Researcher: The target is thioredoxin, with this sequence: MHTCAMTSAPPLLVAGLCAQWCGTCREYLPMFERQGVAFDGKTRFEWVDIEDHDEVLGALDVENFPTLLIARGDEVLFYGVVTPHEQTLARLVQTALDGDLKPVNDPQLAGLPQRVRQAM

The starting design is a 72-residue minibinder: SKFFIFLRKLKERTGMSQKDYQRIAAVRQEINYTLGPVDESQYDEILSIYKKHLPSLSDEDLEEIVRVQINN

Co-folded model of the target and the binder:
């Protein structure tokens, strides 16, 4: 039984961490933007160029791009490298909205969602 | 990955900035994207790309980065 008490939660953060000049990032951006439109009103989509916003990463080492972050409040629900496949992105966002992702308990990700919100 | 194990050790050894570390990761990915699987025949081309984006690193460090990328 779903309760309506959860409808006042802050919007889901969906952030793409990228070096914008890279080909994989350029390929991912249009589908990322389309999904931002598709989930408008439920989510906050942010495209983060790590060279323009190095304060977002701090000491975090991002090895591959695109790297996707999904968070509710300060709770990280997903952090990982993604391929440029639009249906995979859509399903992941919907799964997060449905509450079906287990939180990621990695101390290295502490504060990352807040830093994205503050920079963007 | 063996590349990022190497790269973290290089960062410790040289004291390179976090910005340069992240730039190397991005350049590596772009090389793999534009050139596909890389090998020794592309050494000069790959090195040229790294030199363009990472002018603060020594030639010796860049050459080592290229070798490790080609071999891993």
């Amino acid at each position: 039984m779903h309760t309506c008490a959860m409808t006042s939660a802050p919007p889901l953060l969906v952030a793409g961490l990228c070096a914008q000049w890279c080909g994989t990032c350029r390929e991912y951006l249009p589908m990322f933007e389309r999904q931002g439109v598709a989930f408008d009103g439920k989510t906050r989509f942010e495209w983060v160029d790590i060279e323009d916003h190095d304060e977002v990463l701090g000491a975090l080492d991002v090895e591959n791009f695109p790297t996707l972050l999904i968070a509710r409040g300060d709770e990280v629900l997903f952090y990982g490298v993604v391929t440029p496949h639009e249906q995979t992105l859509a399903r992941l966002v919907q799964t997060a909205l449905d509450g079906d992702l287990k939180p990621v308990n990695d101390p290295q990700l502490a504060g990352l969602p807040q830093r994205v919100r503050q920079a963007m | 990955s063996k590349f990022f194990i190497f790269l973290r050790k290089l960062k410790e050894r040289t004291g390179m900035s976090q910005k340069d570390y992240q730039r190397i990761a991005a350049v590596r990915q772009e090389i793999n994207y534009t050139l596909g699987p890389v090998d020794e025949s592309q050494y000069d081309e790959i090195l040229s790309i790294y030199k363009k984006h990472l002018p603060s690193l020594s030639d010796e460090d860049l050459e080592e980065i290229v070798r490790v990328q080609i071999n891993n």

How does it sit on the target?

Modeller: Every verdict on binding comes from a predicted interface, so structures and outcomes alike are computed rather than measured. The binder's second helix makes most of the contacts, running from Gln18, beside the target's Leu60 and Asp61, past the target's Phe65 and Trp21, to Tyr33, beside the target's Gly23 and Thr24. The first helix forms salt bridges to the target's Asp61 and Glu63, and the third rests His53 against the target's Trp21.

Researcher: In the binder's first helix, Phe4 lies against the target's Glu63. What does F4W do?

Modeller: The candidate ranks far worse than the starting design. It has no reliable predicted placement, so there are no contacts to interpret. The larger indole ring may not fit here.

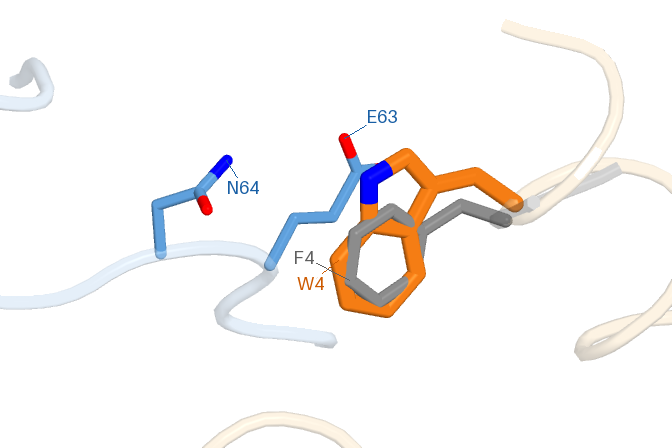
F4W beside target Glu63 and Asn64, with the old side chain gray, the new one orange and the target's residues blue. Throughout, dashed lines are the polar contacts of just the one model drawn; the discussion ignores those that don't recur across predictions.

Researcher: Gln22, in the binder's second helix, touches the target's Leu57, Asp61 and Val62, and hydrogen-bonds to the Val62 backbone. What about Q22H?

Modeller: It ranks far better and becomes the parent sequence. His22 keeps Leu57 and Val62, reaches the target's Phe65, and bonds to the backbones of both Leu60 and Val62. The binder's Lys19 also gains the target's Glu51 and Asp54. A ring with polar nitrogens probably suits this mix of hydrophobic side chains and exposed backbone.

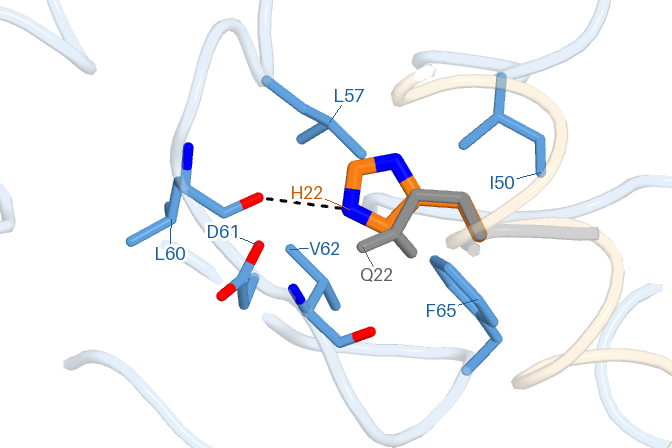
Q22H among target Ile50, Leu57, Leu60, Asp61, Val62 and Phe65.

Researcher: The binder's Tyr33 covers the target's Gly23 and Thr24 and hydrogen-bonds to its Glu27. How does Y33S fare?

Modeller: It is predicted to be very harmful. Ser33 makes no lasting target contact, and the binder's Glu30 loses the target's Cys22. Serine keeps a hydroxyl, but presumably lacks the reach and flat surface needed to cover this target helix.

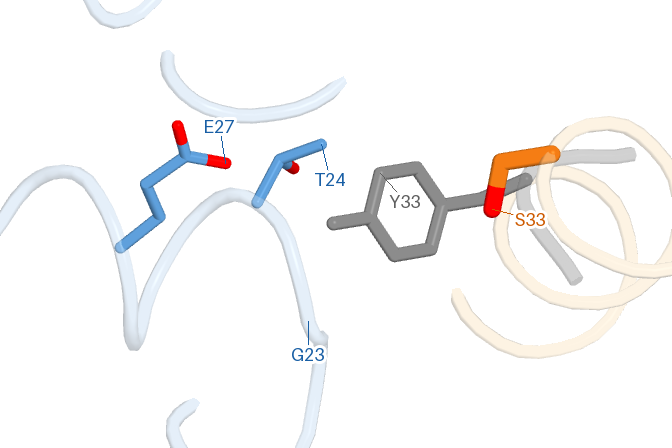
Y33S near target Gly23, Thr24 and Glu27.

Researcher: Lys11, in the binder's first helix, forms a salt bridge with the target's Asp61. And K11R?

Modeller: The ranking hardly moves, so Lys11 stays. Arginine makes the same bridge, suggesting that either positive side chain serves. Elsewhere, the binder's Tyr21 gains the target's Glu63, while the binder's Lys19 loses its contacts.

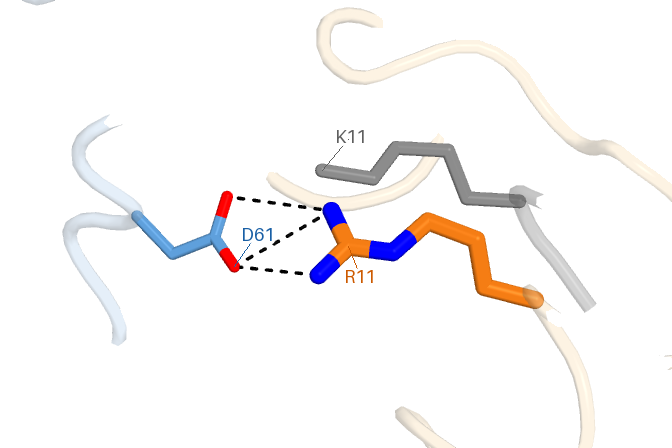
K11R with target Asp61.

Researcher: H22M replaces the binder histidine that touches the target's Leu57, Val62 and Phe65 and bonds to its loop backbone. What happens?

Modeller: It is predicted to be harmless but no gain, and His22 remains. Methionine gives up the hydrogen bonds and nestles among the target's Ile50, Leu57, Leu60, Val62 and Phe65. Broader hydrophobic contact plausibly makes up for the lost bonds.

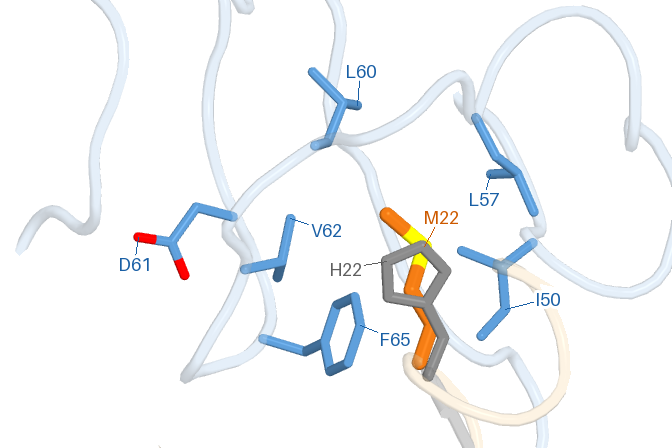
H22M with target Ile50, Leu57, Leu60, Val62 and Phe65.

Researcher: Midway along the binder's second helix, Ala26 sits against the target's Trp21 and Phe65. What comes of A26S?

Modeller: This candidate ranks far worse. Ser26 keeps Phe65 but loses Trp21. A hydroxyl is costly to bury without a hydrogen-bond partner, which may be the trouble between these aromatic rings.

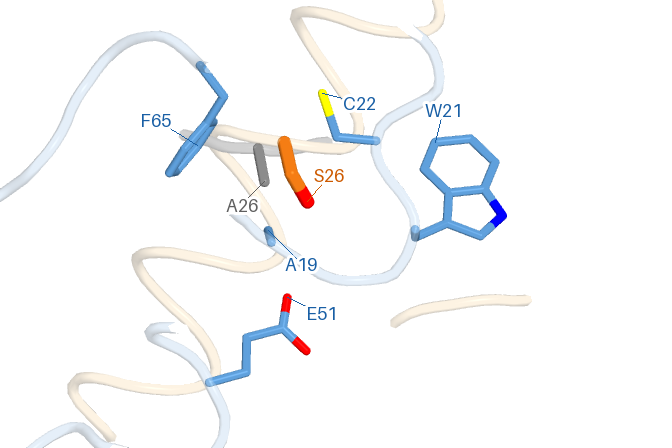
A26S beside target Ala19, Trp21, Cys22 and Phe65.

Researcher: The binder's Gln29 hydrogen-bonds to the target's Thr24 and Phe65 backbone, and also leans on Phe65. What about Q29G?

Modeller: The substitution is predicted to be very harmful. Gly29 only grazes the target's Asn64. Losing the link between two target segments is a likely cause, and glycine may also loosen the binder's helix.

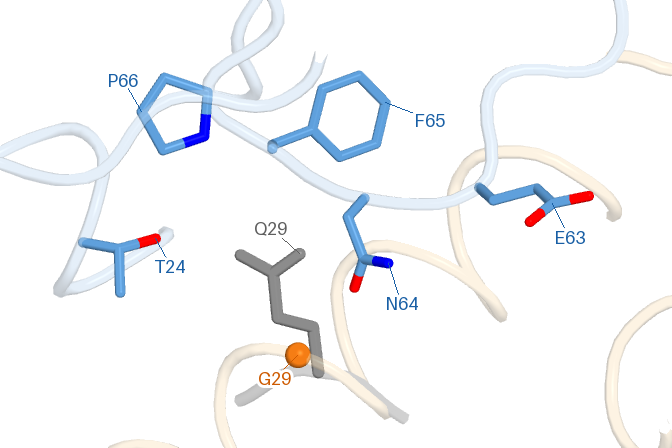
Q29G near target Thr24, Asn64 and Phe65.

Researcher: His53, on the binder's third helix, meets the target's Trp21. How does H53W compare?

Modeller: It ranks about level with the parent sequence, which keeps His53. Tryptophan touches the same Trp21, so the extra ring surface seems to add little.

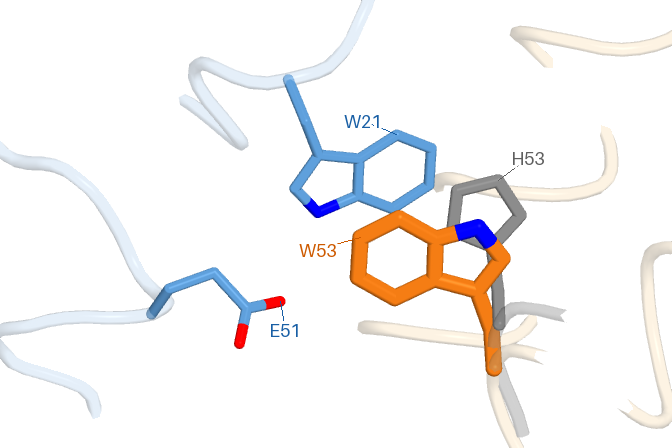
H53W with target Trp21 and Glu51.

Researcher: The binder's Lys19 lies along the target's Glu51 and Asp54 and bonds to the Glu51 backbone. What does K19N do?

Modeller: It ranks worse. Asn19 retains only Asp54, and the binder's His22 loses the target's Phe65. A short polar side chain probably covers less of this surface than lysine's long carbon stem.

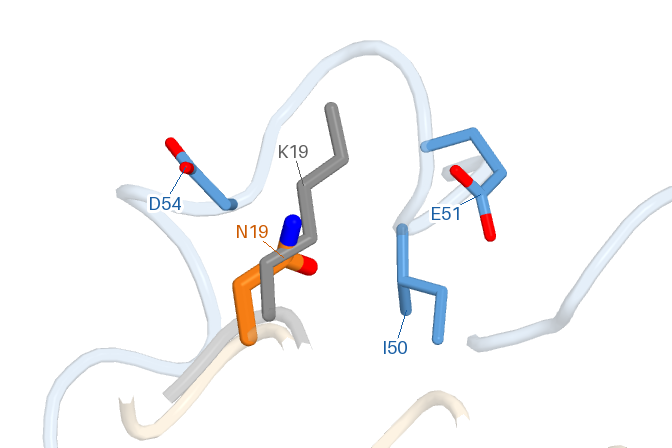
K19N beside target Ile50, Glu51 and Asp54.

Researcher: Ala25 of the binder's second helix rests on the target's Glu63. And A25E?

Modeller: That is predicted to be very harmful, and no dependable bound arrangement emerges. A larger, negative side chain next to Glu63 could bring both crowding and charge repulsion.

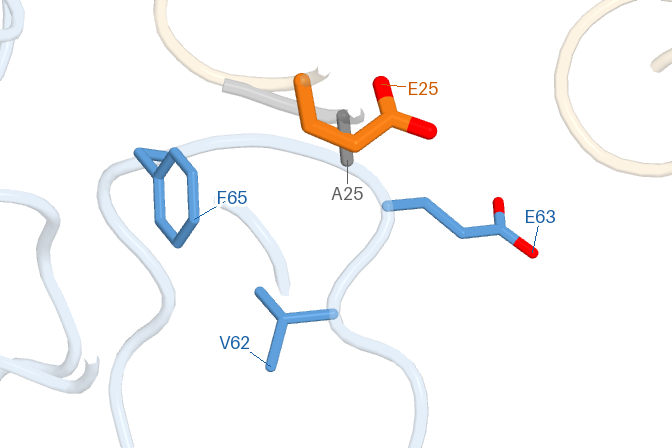
A25E near target Val62, Glu63 and Phe65.

Researcher: The binder's Arg23 makes a salt bridge with the target's Glu51. How does R23N fare?

Modeller: It ranks far below the parent sequence, and its position on the target becomes uncertain. Asparagine is neutral and much shorter, so the likely loss is the charge pair with Glu51.

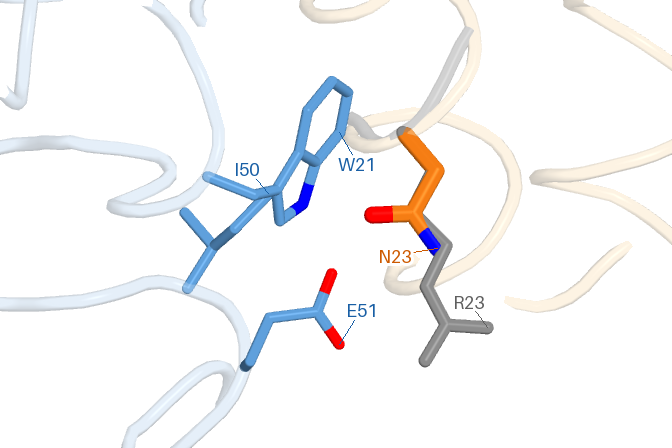
R23N laid onto the parent sequence's pose, with target Trp21, Ile50 and Glu51.

Researcher: The binder's Gln18 touches the target's Ala59 and hydrogen-bonds to its Asp61 and Leu60 backbone. What about Q18R?

Modeller: The candidate ranks far worse. Arg18 bonds to the target's Gly58 and Leu60 backbones and forms a salt bridge with Asp61, but the binder's Lys11 loses its own bridge there, and its Lys19 loses contacts too. Arginine may compete for an acid that already has a partner, unsettling the residues around it.

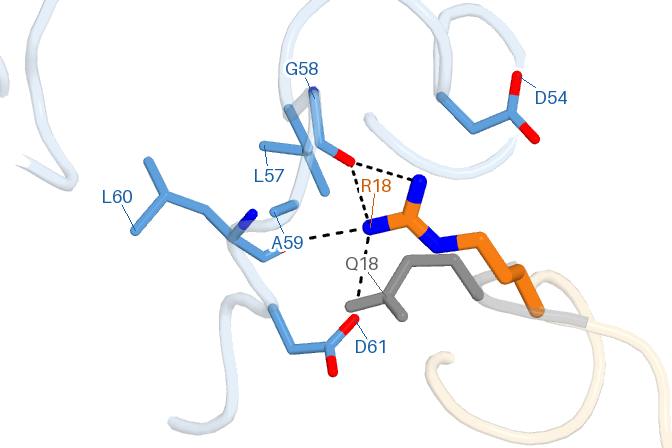
Q18R with target Gly58, Ala59, Leu60 and Asp61.

Researcher: A26E changes the binder alanine that sits against the target's Trp21 and Phe65. How does that turn out?

Modeller: It is predicted to be very harmful, and the binder can no longer be placed with confidence. Glutamate would probably push both bulk and charge into a snug hydrophobic spot.

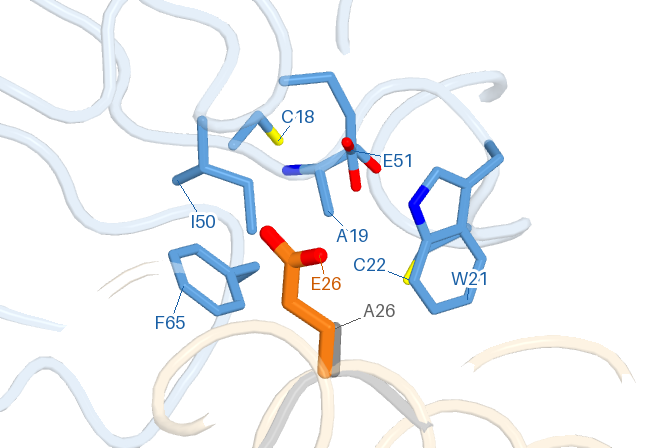
A26E laid onto the parent sequence's pose, with target Trp21, Cys22, Ile50, Glu51 and Phe65.

Researcher: K19L replaces the binder lysine that contacts the target's Glu51 and Asp54. What is the result?

Modeller: It is predicted to be helpful, and joins Q22H in the parent sequence. Leu19 gives up Glu51, keeps Asp54 and reaches the target's Ile50. Taken with the asparagine result, this suggests that nonpolar surface matters more here than charge, despite the acidic neighbours.

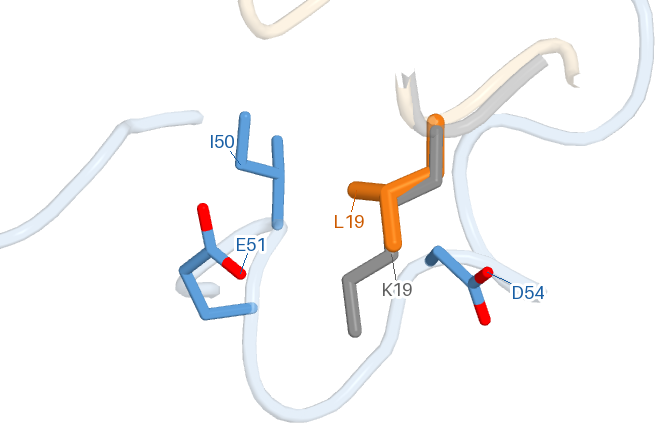
K19L beside target Ile50, Glu51 and Asp54.

Researcher: Arg8, in the binder's first helix, forms a salt bridge with the target's Glu63. What does R8K do?

Modeller: The candidate ranks about the same, so Arg8 stays. Lys8 drops the bridge and lies against the target's Asp61 instead. That particular charge pair appears dispensable, at least while a positive side chain remains near this acidic loop.

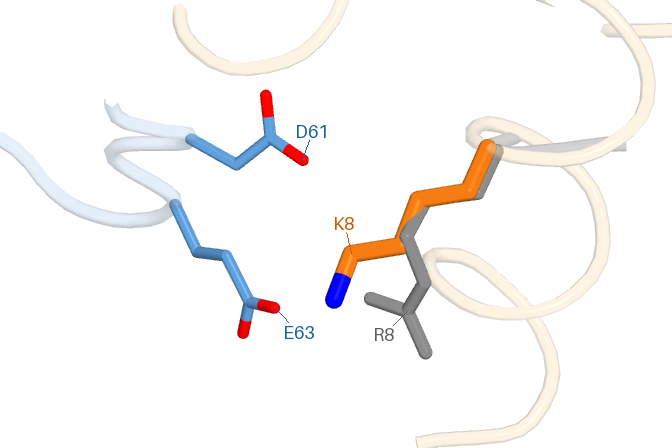
R8K with target Asp61 and Glu63.

Researcher: Glu30, in the binder's second helix, touches the target's Cys22 and hydrogen-bonds to its Gly23 backbone. And E30H?

Modeller: It ranks better and is carried into the parent sequence. His30 makes the same contacts, while the binder's Tyr33 now lies against the target's Glu27. The contacts alone hardly explain the gain, though removing a negative charge that faces an acidic target surface may help.

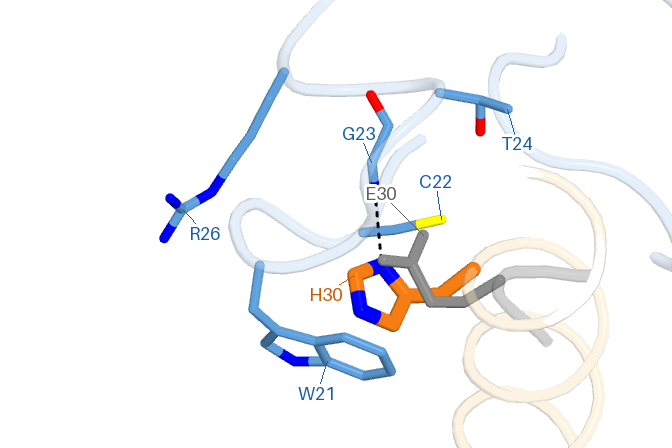
E30H near target Trp21, Cys22, Gly23 and Thr24.

Researcher: The binder's His22 still meets the target's Leu57, Val62 and Phe65 and bonds to the Leu60 and Val62 backbones. How does H22V compare?

Modeller: It is predicted to be harmful. Val22 touches those three side chains and the target's Ile50, but cannot form the hydrogen bonds. Unlike methionine it does not reach Leu60, and it is probably too small to repay the loss with hydrophobic contact.

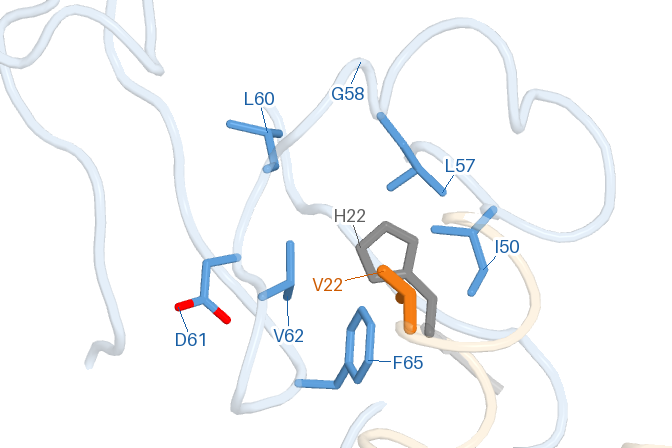
H22V among target Ile50, Leu57, Leu60, Val62 and Phe65.

Researcher: What about A26M, where the binder's alanine meets the target's Trp21 and Phe65?

Modeller: That candidate ranks far worse. Met26 keeps both rings and adds the target's Ala19 and Ile50, so lost contact does not explain it. The longer side chain may crowd a spot where the helix needs to approach closely.

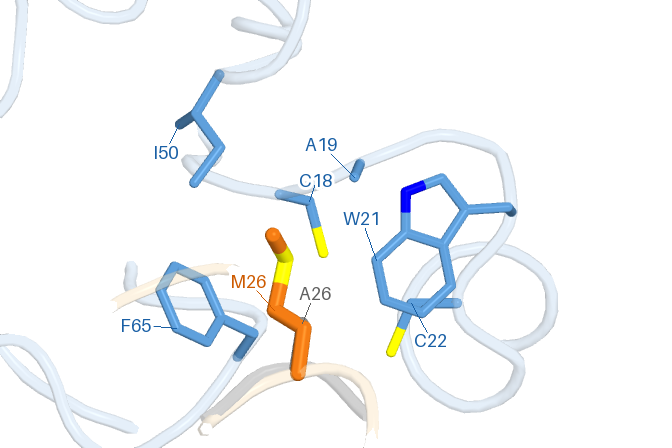
A26M with target Ala19, Trp21, Ile50 and Phe65.

Researcher: With Leu19 and His30 in place, the binder's Gln18 still touches the target's Ala59 and bonds to Asp61 and the Leu60 backbone. What does Q18R do in this parent sequence?

Modeller: Again it ranks far worse, this time without a trustworthy placement. A large drop in both backgrounds suggests that arginine itself fits this loop poorly, whether its binder neighbour is lysine or leucine.

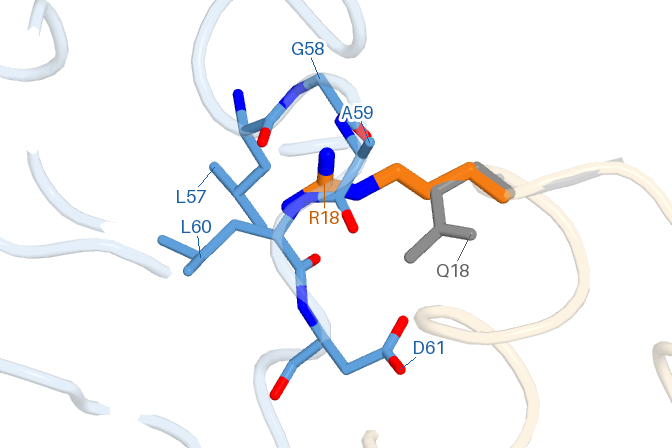
Q18R laid onto the parent sequence's pose, with target Gly58, Ala59, Leu60 and Asp61.

Researcher: Which design comes out best overall?

Modeller: The one carrying Q22H, K19L and E30H, which ranks far better than the start and has a confidently predicted interface. Its sequence is: SKFFIFLRKLKERTGMSQLDYHRIAAVRQHINYTLGPVDESQYDEILSIYKKHLPSLSDEDLEEIVRVQINN

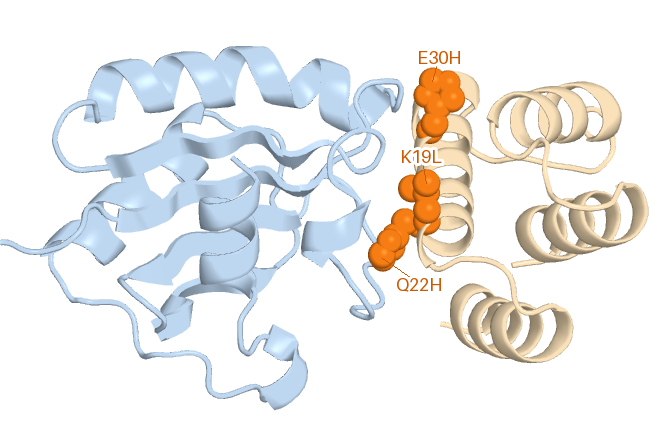
The final complex, with the target pale blue, the binder pale orange and the side chains changed by K19L, Q22H and E30H as orange spheres.

Researcher: What does this target want from a binder?

Modeller: The predictions favor one helix carrying the interface, with a small nonpolar Ala26 against the target's Trp21 and Phe65. Binder position 22 does best with histidine, which bonds to the loop backbone, or methionine, which spreads across the hydrophobic patch. Leucine is preferred at 19, by the target's Ile50, and histidine over glutamate at 30. The predictions also favor keeping the binder's Gln18 and Gln29 for hydrogen bonds, Arg23 opposite the target's Glu51, and Tyr33 over the target's Gly23 and Thr24. Binder positions 8, 11 and 53 tolerate similar side chains.

On the binder, they argue against extra bulk or polarity at 26, glutamate at 25, arginine at 18, tryptophan at 4, asparagine at 19 and valine at 22, and against shortening the side chains at 23, 29 and 33.